Designing a minibinder against RecX

A tyrosine in a loop, offering both an aromatic ring for packing and a hydroxyl for hydrogen bonding, distinguished this site on the regulatory protein RecX from Chlamydiia. Around it lay a second tyrosine, aliphatic side chains and several positive charges.

Target sequence: MNIEIIDNKGFSEIWVDGELWKEFHRRLYKNYLREILRCQSKKELRDLLLRADVKIARGVVYKLLALKGYLKSELRAKLKRYKIAIEAIEKILDECEKLGYLDDQREGKLFIARQKRRGLGPQMIAYKLQQKAPELKEMVRERVTDEEQRETIKKWIEKKTKKDDINDIKVKERLYRFLRGKGFDDHLIRQELFTP

Starting minibinder, 78 residues: GLEMLNAFLDNIANFFAEEETEAAPGPNSKEEKEANKRKFKAIAEEARKEIVKGGEYKTMSPESVFRLSLKTVAKLAQ

Predicted structure:
């Protein structure tokens, strides 16, 4: 078995018998390079690389979690950029969740609350959350009530029409498009703009 | 609670001890591994006293307690 390590700009590669096996950031793997080159079988190398990836992933995740809270999907994306194998990524994310270091339900609730404070409606909040944690999208309808939508819509109307005649149909049409763009339910927007 | 804090600090101490052992040049002896374990166990105990003195951990989420624990151990290790 012939193991070669080839450096590229920004990362390195492990080749086994002419086949690419792994990409890695050399700094993260510096303590494993000698051990990699001493492997005598493909099984030994595969097991070593997985153990290394798990250890590196744990370190990266702990350092990130020291800074702020994260959704699992956010950590997964960051770990993939380090060329860490998906098996190692999922092992560490599961471990952290079981230990209580991660809580997607809590982070999802905080995300929704922040978007509500930014004046967004549930459709836009759900769209944004779908990109990060699709399994949590049902939470949006639970946590963004019709009354909250109406209150936010009224605040937007007041802010956007201080200089304008609210009875002007062109003003109402502009506000409608704006509020639809913020992700509020169509029937609630119409109630505030078009119903006396 | 205190049990959660102690568990988090134990995991953090083991993590830092392993990191310190792996960062050293050359082979890792059993004596070096044990010395690093004792070092970070002591640091984690110091962190525990500091965090308990502050008291705010009692009302924090598990994620926040873990973050506070990590930061405190890292600070004391410097």
């Amino acid at each position: 078995m012939n193991i070669e390590i080839i450096d590229n700009k920004g990362f390195s590669e492990i080749w086994v018998d002419g086949e690419l096996w792994k990409e890695f950031h050399r700094r993260l793997y510096k303590n494993y390079l000698r051990e990699i080159l001493r492997c005598q079988s493909k099984k030994e190398l595969r097991d070593l690389l997985l153990r290394a990836d798990v250890k590196i992933a744990r370190g990266v995740v702990y350092k990130l979690l020291a800074l702020k809270g994260y959704l699992k999907s956010e950590l997964r994306a960051k770990l993939k950029r380090y060329k860490i194998a998906i098996e190692a990524i999922e092992k560490i994310l599961d471990e952290c969740e079981k230990l209580g270091y991660l809580d997607d339900q809590r982070e999802g609730k905080l995300f929704i609350a922040r978007q509500k404070r930014r004046g967004l409606g549930p459709q836009m909040i759900a769209y944004k959350l779908q990109q990060k944690a699709p399994e949590l999208k049902e939470m949006v309808r639970e946590r963004v009530t019709d009354e909250e939508q109406r209150e936010t819509i009224k605040k937007w109307i007041e802010k956007k029409t201080k200089k304008d005649d609210i009875n002007d149909i062109k003003v109402k049409e502009r506000l409608y498009r704006f509020l639809r763009g913020k992700g509020f339910d169509d029937h609630l927007i119409r109630q505030e703009l078009f119903t006396p | 609670g205190l049990e959660m804090l102690n568990a988090f600090l134990d995991n953090i101490a083991n993590f830092f001890a392993e990191e310190e052992t792996e960062a050293a040049p050359g082979p890792n002896s059993k004596e070096e591994k044990e010395a690093n374990k004792r070092k970070f166990k002591a640091i984690a105990e110091e962190a525990r006293k500091e965090i308990v003195k502050g008291g705010e951990y009692k009302t924090m989420s598990p994620e926040s307690v873990f973050r506070l624990s990590l930061k405190t151990v890292a600070k004391l290790a410097q």

All structures and outcomes here were computed rather than measured, so real binding may differ.

That loop tyrosine, target Y101, met F8 and N11 from the binder's first helix and E63 and F66 from its third. The second tyrosine, target Y62, sat in a helix and met binder F15, F66 and L70. Each round applied one or more mutations to the working design, meaning the best design so far, and was judged against it.

Round 1. The G54S, E56A, E63A variant's predicted affinity for the target increased greatly, and it became the working design. Binder positions 54, in helix 2, and 56, in a loop, had no lasting target contact before or after. In helix 3, E63 had lain against target Y101, L102 and D103, with a hydrogen bond to the D103 backbone and a salt bridge to R106, but its negative charge sat close to that of D103. A63 instead made a main-chain hydrogen bond with the backbone of target G100, and binder L70 gained contact with target L65. Relief of repulsion and a closer backbone fit plausibly outweighed the lost salt bridge, although E63A was not tested alone.

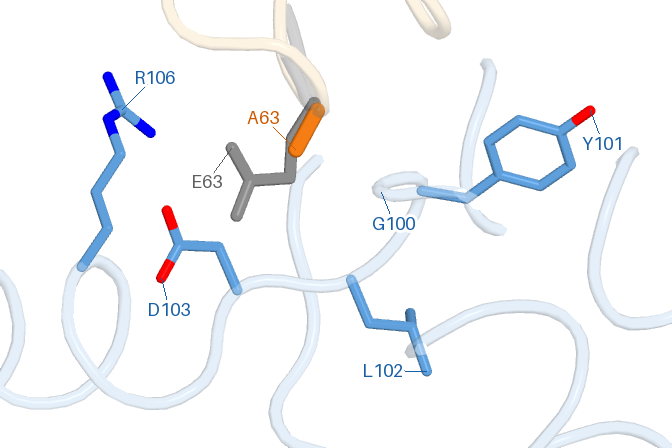
E63A beside target G100, Y101, L102, D103 and R106, with the old side chain gray, the new one orange and target residues blue. In every panel, a dashed line is a polar contact in that particular model; only those that persist from model to model count as bonds in the text.

Round 2. Tighter binding was computed for E22L with K71R, and both were carried forward. In helix 1, E22 had made a backbone hydrogen bond to target N31 and a salt bridge with K55, whereas L22 rested against N31 and Y32. In helix 3, K71 had only grazed target A66, while R71 packed there and hydrogen-bonded to the backbone of A66 and L67. Binder E18 and E19 lost salt bridges to target K55 and K63, respectively. The new contacts seemed to be worth more than those ion pairs, which often contribute little when exposed to water.

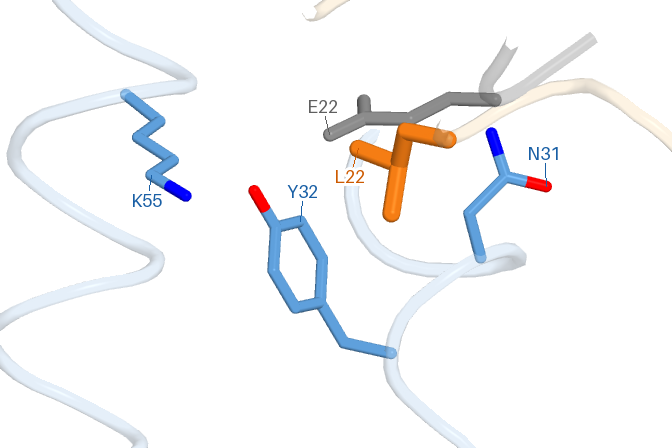
E22L with target N31, Y32 and K55.

Round 3. For predicted binding, the combination of F15D, A63M and R67V was very harmful, and it was dropped. The variant could not be placed reliably on the target, so only the old contacts offered clues. F15, in helix 1, had covered target R58, G59 and Y62, and A63 had bonded to G100. R67, in helix 3, had packed along target L65, A66 and K68 while hydrogen-bonding to the backbone of L65 and K68. Aspartate put a charge in place of a ring, methionine added bulk, and valine could make no side-chain hydrogen bonds; any of these might have been responsible.

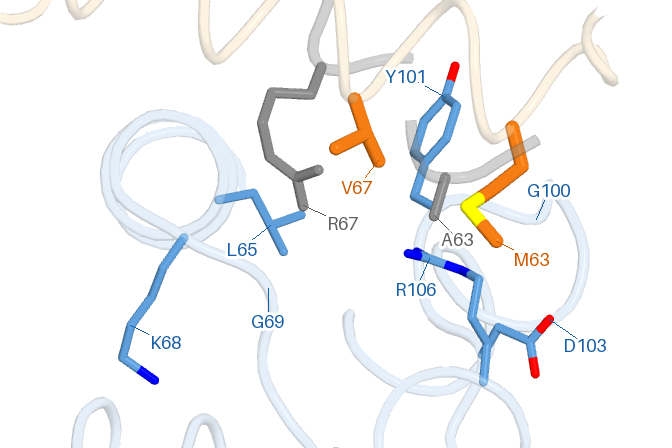
A63M and R67V with target L65, K68, G69, G100, Y101, D103 and R106.

Round 4. Carrying L70Y, the modelled complex appeared more stable than that of the working design, and the mutation was kept. This helix 3 position lay against target Y62 and A66 both before and after, while binder F8 gained a contact with target L99. As the only mutation, L70Y earned the credit. The broad ring probably covered the same patch more fully than leucine had.

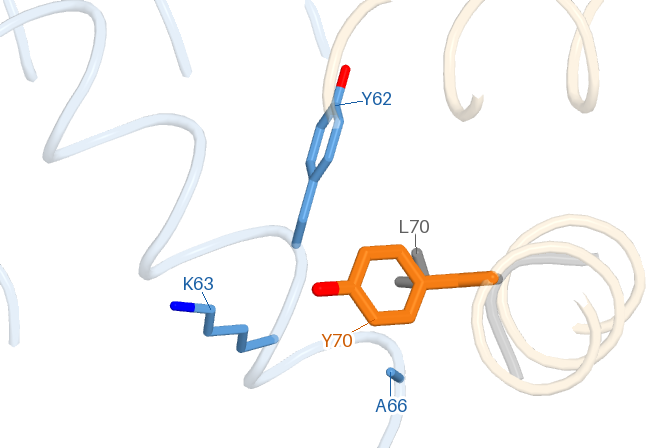
L70Y with target Y62, K63 and A66.

Round 5. On this prediction, F8I with N28L made binding essentially no different, so the working design stood. In helix 1, F8 had touched target L99 and Y101, whereas I8 reached only Y101. Binder loop position 28 had no settled contact in either form. Elsewhere, binder E19 and Y70 engaged target K63 and binder A63 met target Y101, perhaps offsetting the loss.

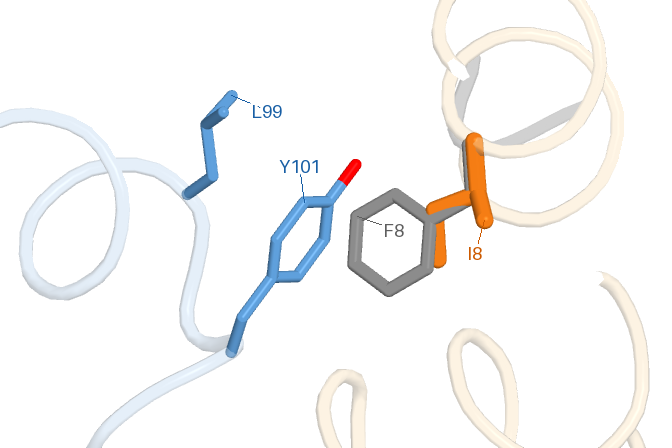
F8I with target L99 and Y101.

Round 6. The L22S, A63I, F66M variant's predicted affinity decreased sharply, and it was discarded. S22 exchanged leucine's packing for hydrogen bonds to target K30 and N31. I63 pressed against target L65 and Y101 but lost the backbone bond to G100. In helix 3, F66 had spanned target Y62, L65 and Y101, and M66 no longer reached Y62. Binder F8, F15 and S61 also lost their respective contacts with target L99, R58 and R106, despite gains elsewhere around Y62 and K63. This suggested a shifted, poorer fit, though no single mutation could be blamed.

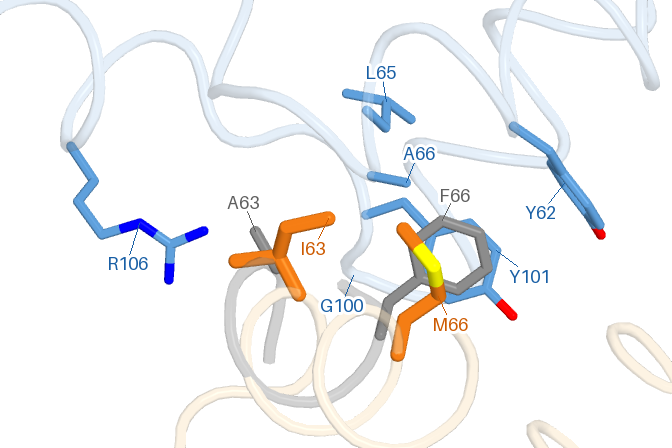
F66M and A63I with target Y62, L65, A66, G100, Y101 and R106.

Round 7. Practically unaltered binding was computed for A23S with S61E, and neither was kept. Position 23, in helix 1, only brushed target N31 either way. Binder loop residue S61 had leaned on target R106; E61 retained that contact and added a salt bridge, but also approached the negative D103. Attraction and repulsion may have cancelled.

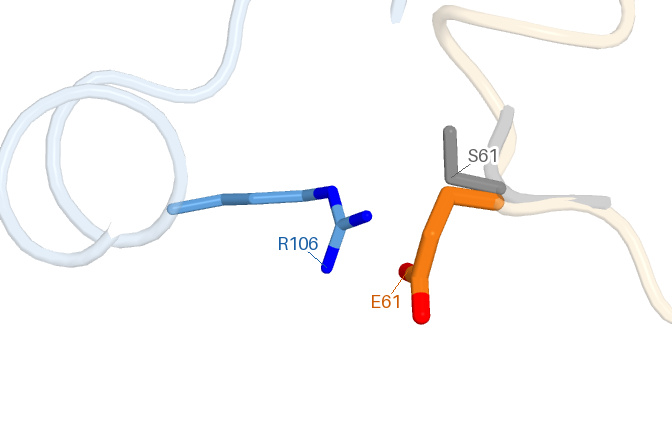
S61E with target R106.

Round 8. For modelled binding, the set F8I, A23Q and R71Q was inconsequential, and the working design remained. I8 again gave up target L99, with the same gains elsewhere as in round 5, and Q23 scarcely reached target N31. R71, which by now only packed against target A66, gave way to a glutamine that hydrogen-bonded to the A66 backbone. A positive charge at binder position 71 therefore seemed dispensable.

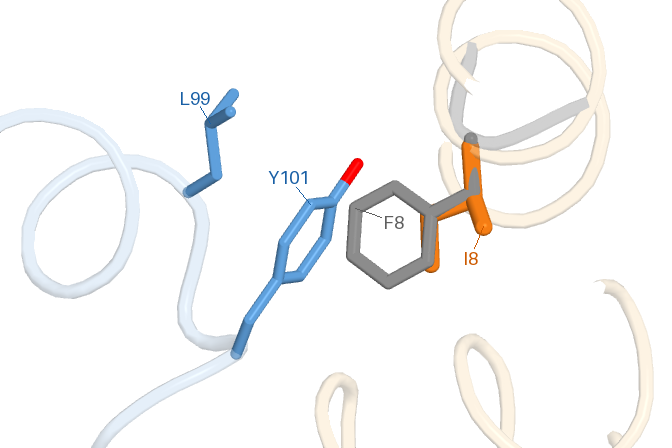
F8I beside target L99 and Y101.

Round 9. Carrying A7P, N11D and S64E, the modelled complex appeared about as stable as before, and the variant was set aside. Position 7 stayed off the interface, and proline's tendency to disrupt helices brought no evident net cost. In helix 1, N11 had hydrogen-bonded to target Y101; D11 bonded to both Y101 and Y62 and also lay against Y62. In helix 3, E64 turned a glancing contact with target R106 into a salt bridge. Binder E19 paired with target K63, while F8 lost target L99. The new polar bonds may only have repaid the cost of stripping water from charged groups.

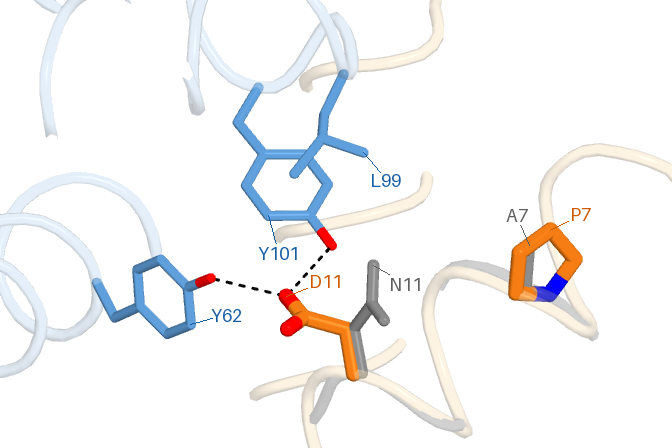
N11D and A7P with target Y62, L99 and Y101.

Round 10. On this prediction, F8I alone made no appreciable difference to binding, and F8 stayed. Isoleucine held target Y101 and lost L99, while binder A63 gained contact with Y101. With the mutation isolated, the inference was firmer: a branched hydrophobic side chain could stand in for the ring at position 8.

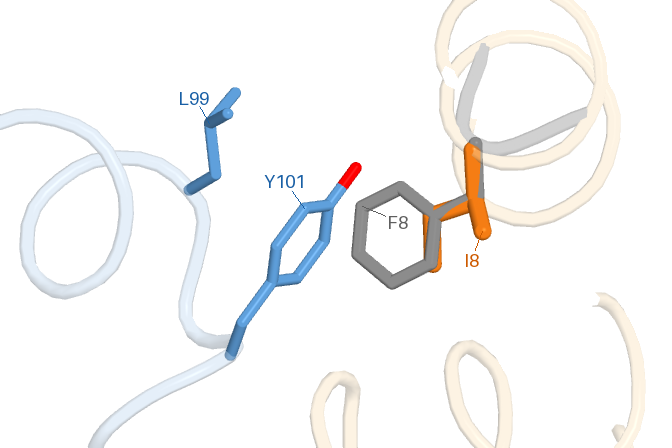
F8I shown against target L99 and Y101.

Round 11. The L22F, G26N variant's predicted affinity was maintained, which left the working design in place. F22 preserved the packing against target N31 and Y32, reached K55 and added a backbone hydrogen bond to N31. In a binder loop, N26 lost glycine's faint contact with target R34, and binder F15 slipped off target R58. Leucine apparently already supplied most of the useful nonpolar surface at position 22.

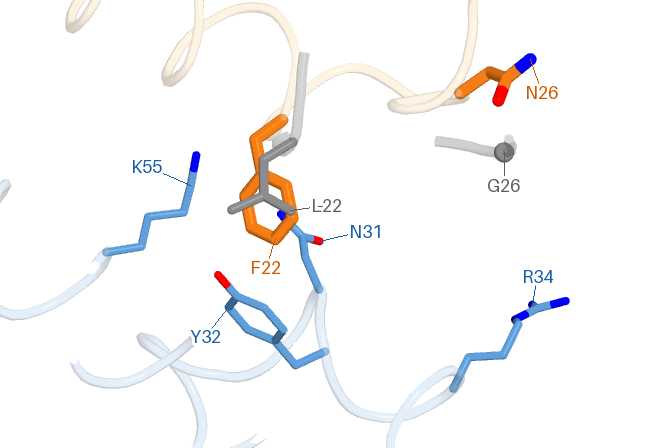
L22F and G26N with target N31, Y32, R34 and K55.

Round 12. Essentially unchanged binding was computed for R71K, and arginine was retained. Lysine only skimmed target A66, where arginine had packed. Since this reversed one of the round 2 mutations without clear cost, E22L was the likelier source of that gain, although the background now also included Y70.

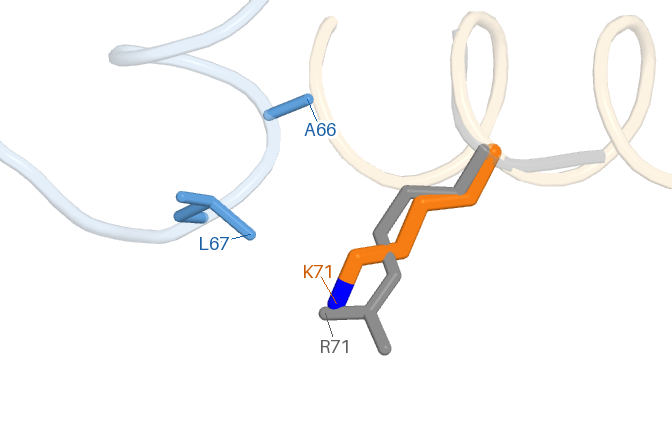
R71K with target A66 and L67.

Round 13. For predicted binding, A23L with F66I was severely harmful, and the pair was rejected. No dependable arrangement of the complex emerged. A23 had hardly met target N31, whereas F66 had bridged target Y62, L65 and Y101 at the heart of the site. The shorter, branched isoleucine probably could not fill that space. This fitted round 6, where the ring was also removed, but position 66 was never mutated alone.

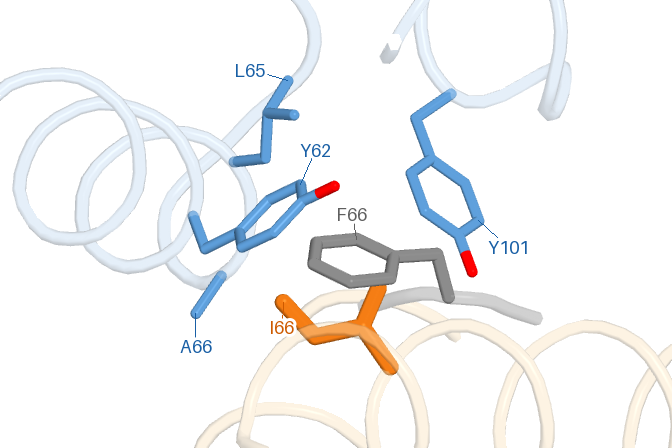
F66I with target Y62, L65, A66 and Y101.

Round 14. With G26I, the modelled complex looked as stable as that of the working design, which kept its glycine. G26 had just grazed target R34, and I26 found no consistent partner. A hydrophobic side chain in this loop presumably had nothing to bury itself against.

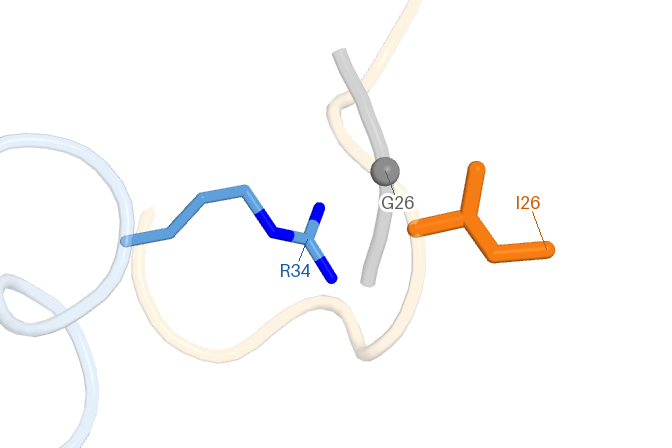
G26I with target R34.

Round 15. On this prediction, F15D, L22H and R67M together made binding far weaker, and none was carried forward. The variant's placement was too uncertain to assign new contacts. The mutations removed the ring that had lain over target R58, G59 and Y62, the leucine against N31 and Y32, and the arginine that had bonded to the backbone of L65 and K68. As in round 3, F15D accompanied the loss of R67, so their effects could not be separated.

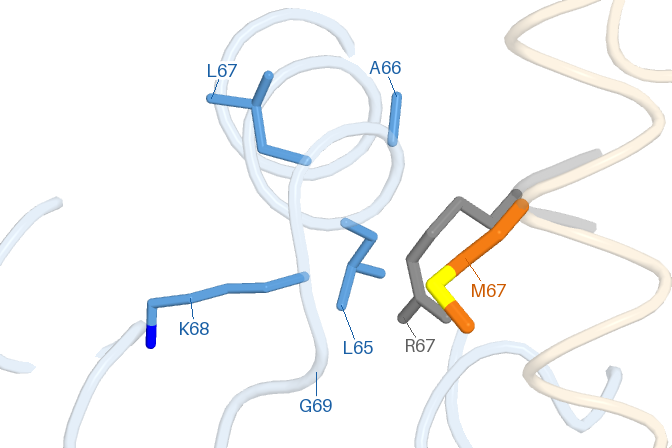
R67M, with the variant laid onto the earlier design's pose, beside target L65, A66, L67, K68 and G69.

Round 16. The A23Q variant's expected affinity held roughly level, and alanine stayed. Despite its greater length, glutamine made the same marginal contact with target N31, as suited a position at the rim of the interface.

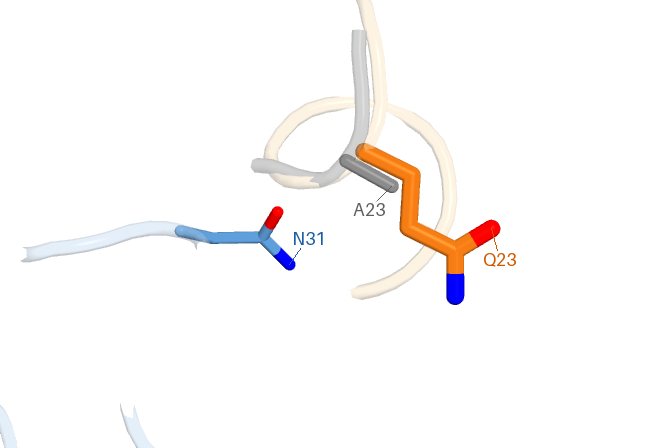
A23Q with target N31.

Round 17. Much the same binding was computed for S61D, and it was not adopted. Aspartate kept serine's contact with target R106 and added a salt bridge. Unlike E61, it showed no close approach to target D103, so repulsion alone could not explain both results. More likely, an ion pair at this loop was simply worth little.

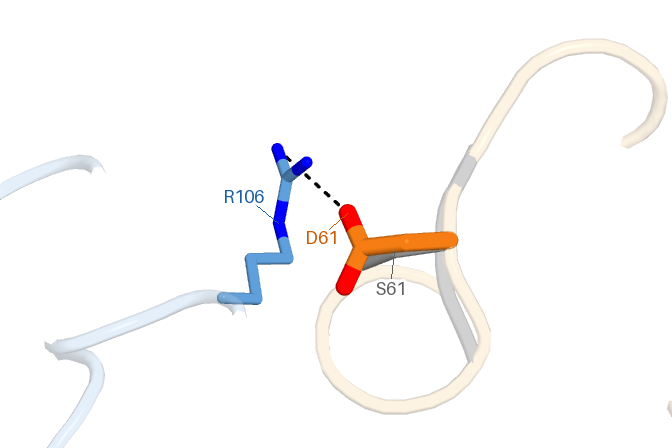
S61D with target R106.

Round 18. For predicted binding, A23D was of little consequence, and the working design was unchanged. Aspartate formed a hydrogen bond to target N31, which alanine had only brushed. At the rim, that bond probably just replaced one to water.

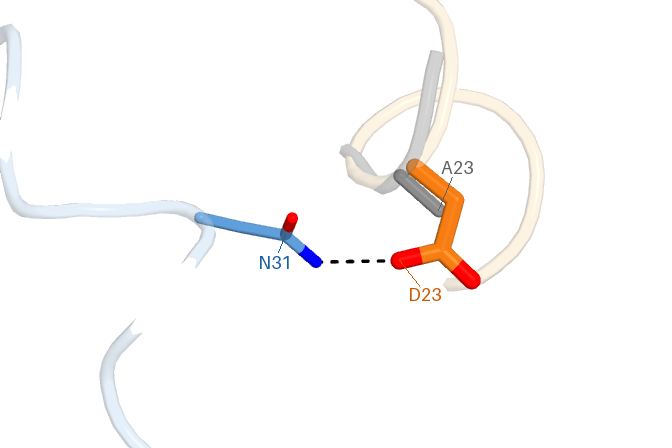
A23D with target N31.

The best design overall came from round 4. It carried G54S, E56A, E63A, E22L, K71R and L70Y, had a confidently modelled interface, and was predicted to bind far better than the start.

Final sequence: GLEMLNAFLDNIANFFAEEETLAAPGPNSKEEKEANKRKFKAIAEEARKEIVKSGAYKTMSPASVFRLSYRTVAKLAQ

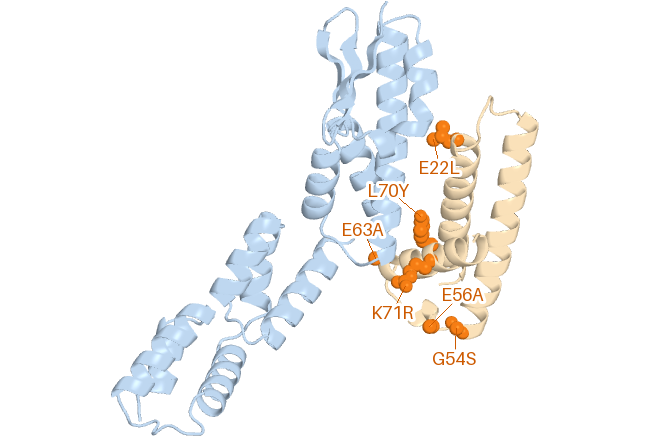
The whole final complex, with the target pale blue, the binder pale orange and side chains that differ from the start as orange spheres.

Overall, the predictions favored hydrophobic coverage of target Y62, L65, A66 and Y101. On the binder, that meant phenylalanine at 15 and 66, tyrosine over leucine at 70, and phenylalanine or isoleucine at 8, with leucine or phenylalanine at 22 covering target N31 and Y32. The better designs also had a small alanine at 63 beside target G100, an arginine at 67 bonding to the target backbone, and asparagine or aspartate at 11 bonding to target Y101.

The predictions disfavored variants that replaced binder F15, F66 or R67, put an acidic or bulky residue at 63, or made 22 polar, although all that evidence came from combined mutations. Extra salt bridges to target R106 and most substitutions at binder positions 23, 26 and 71 left predicted binding about the same.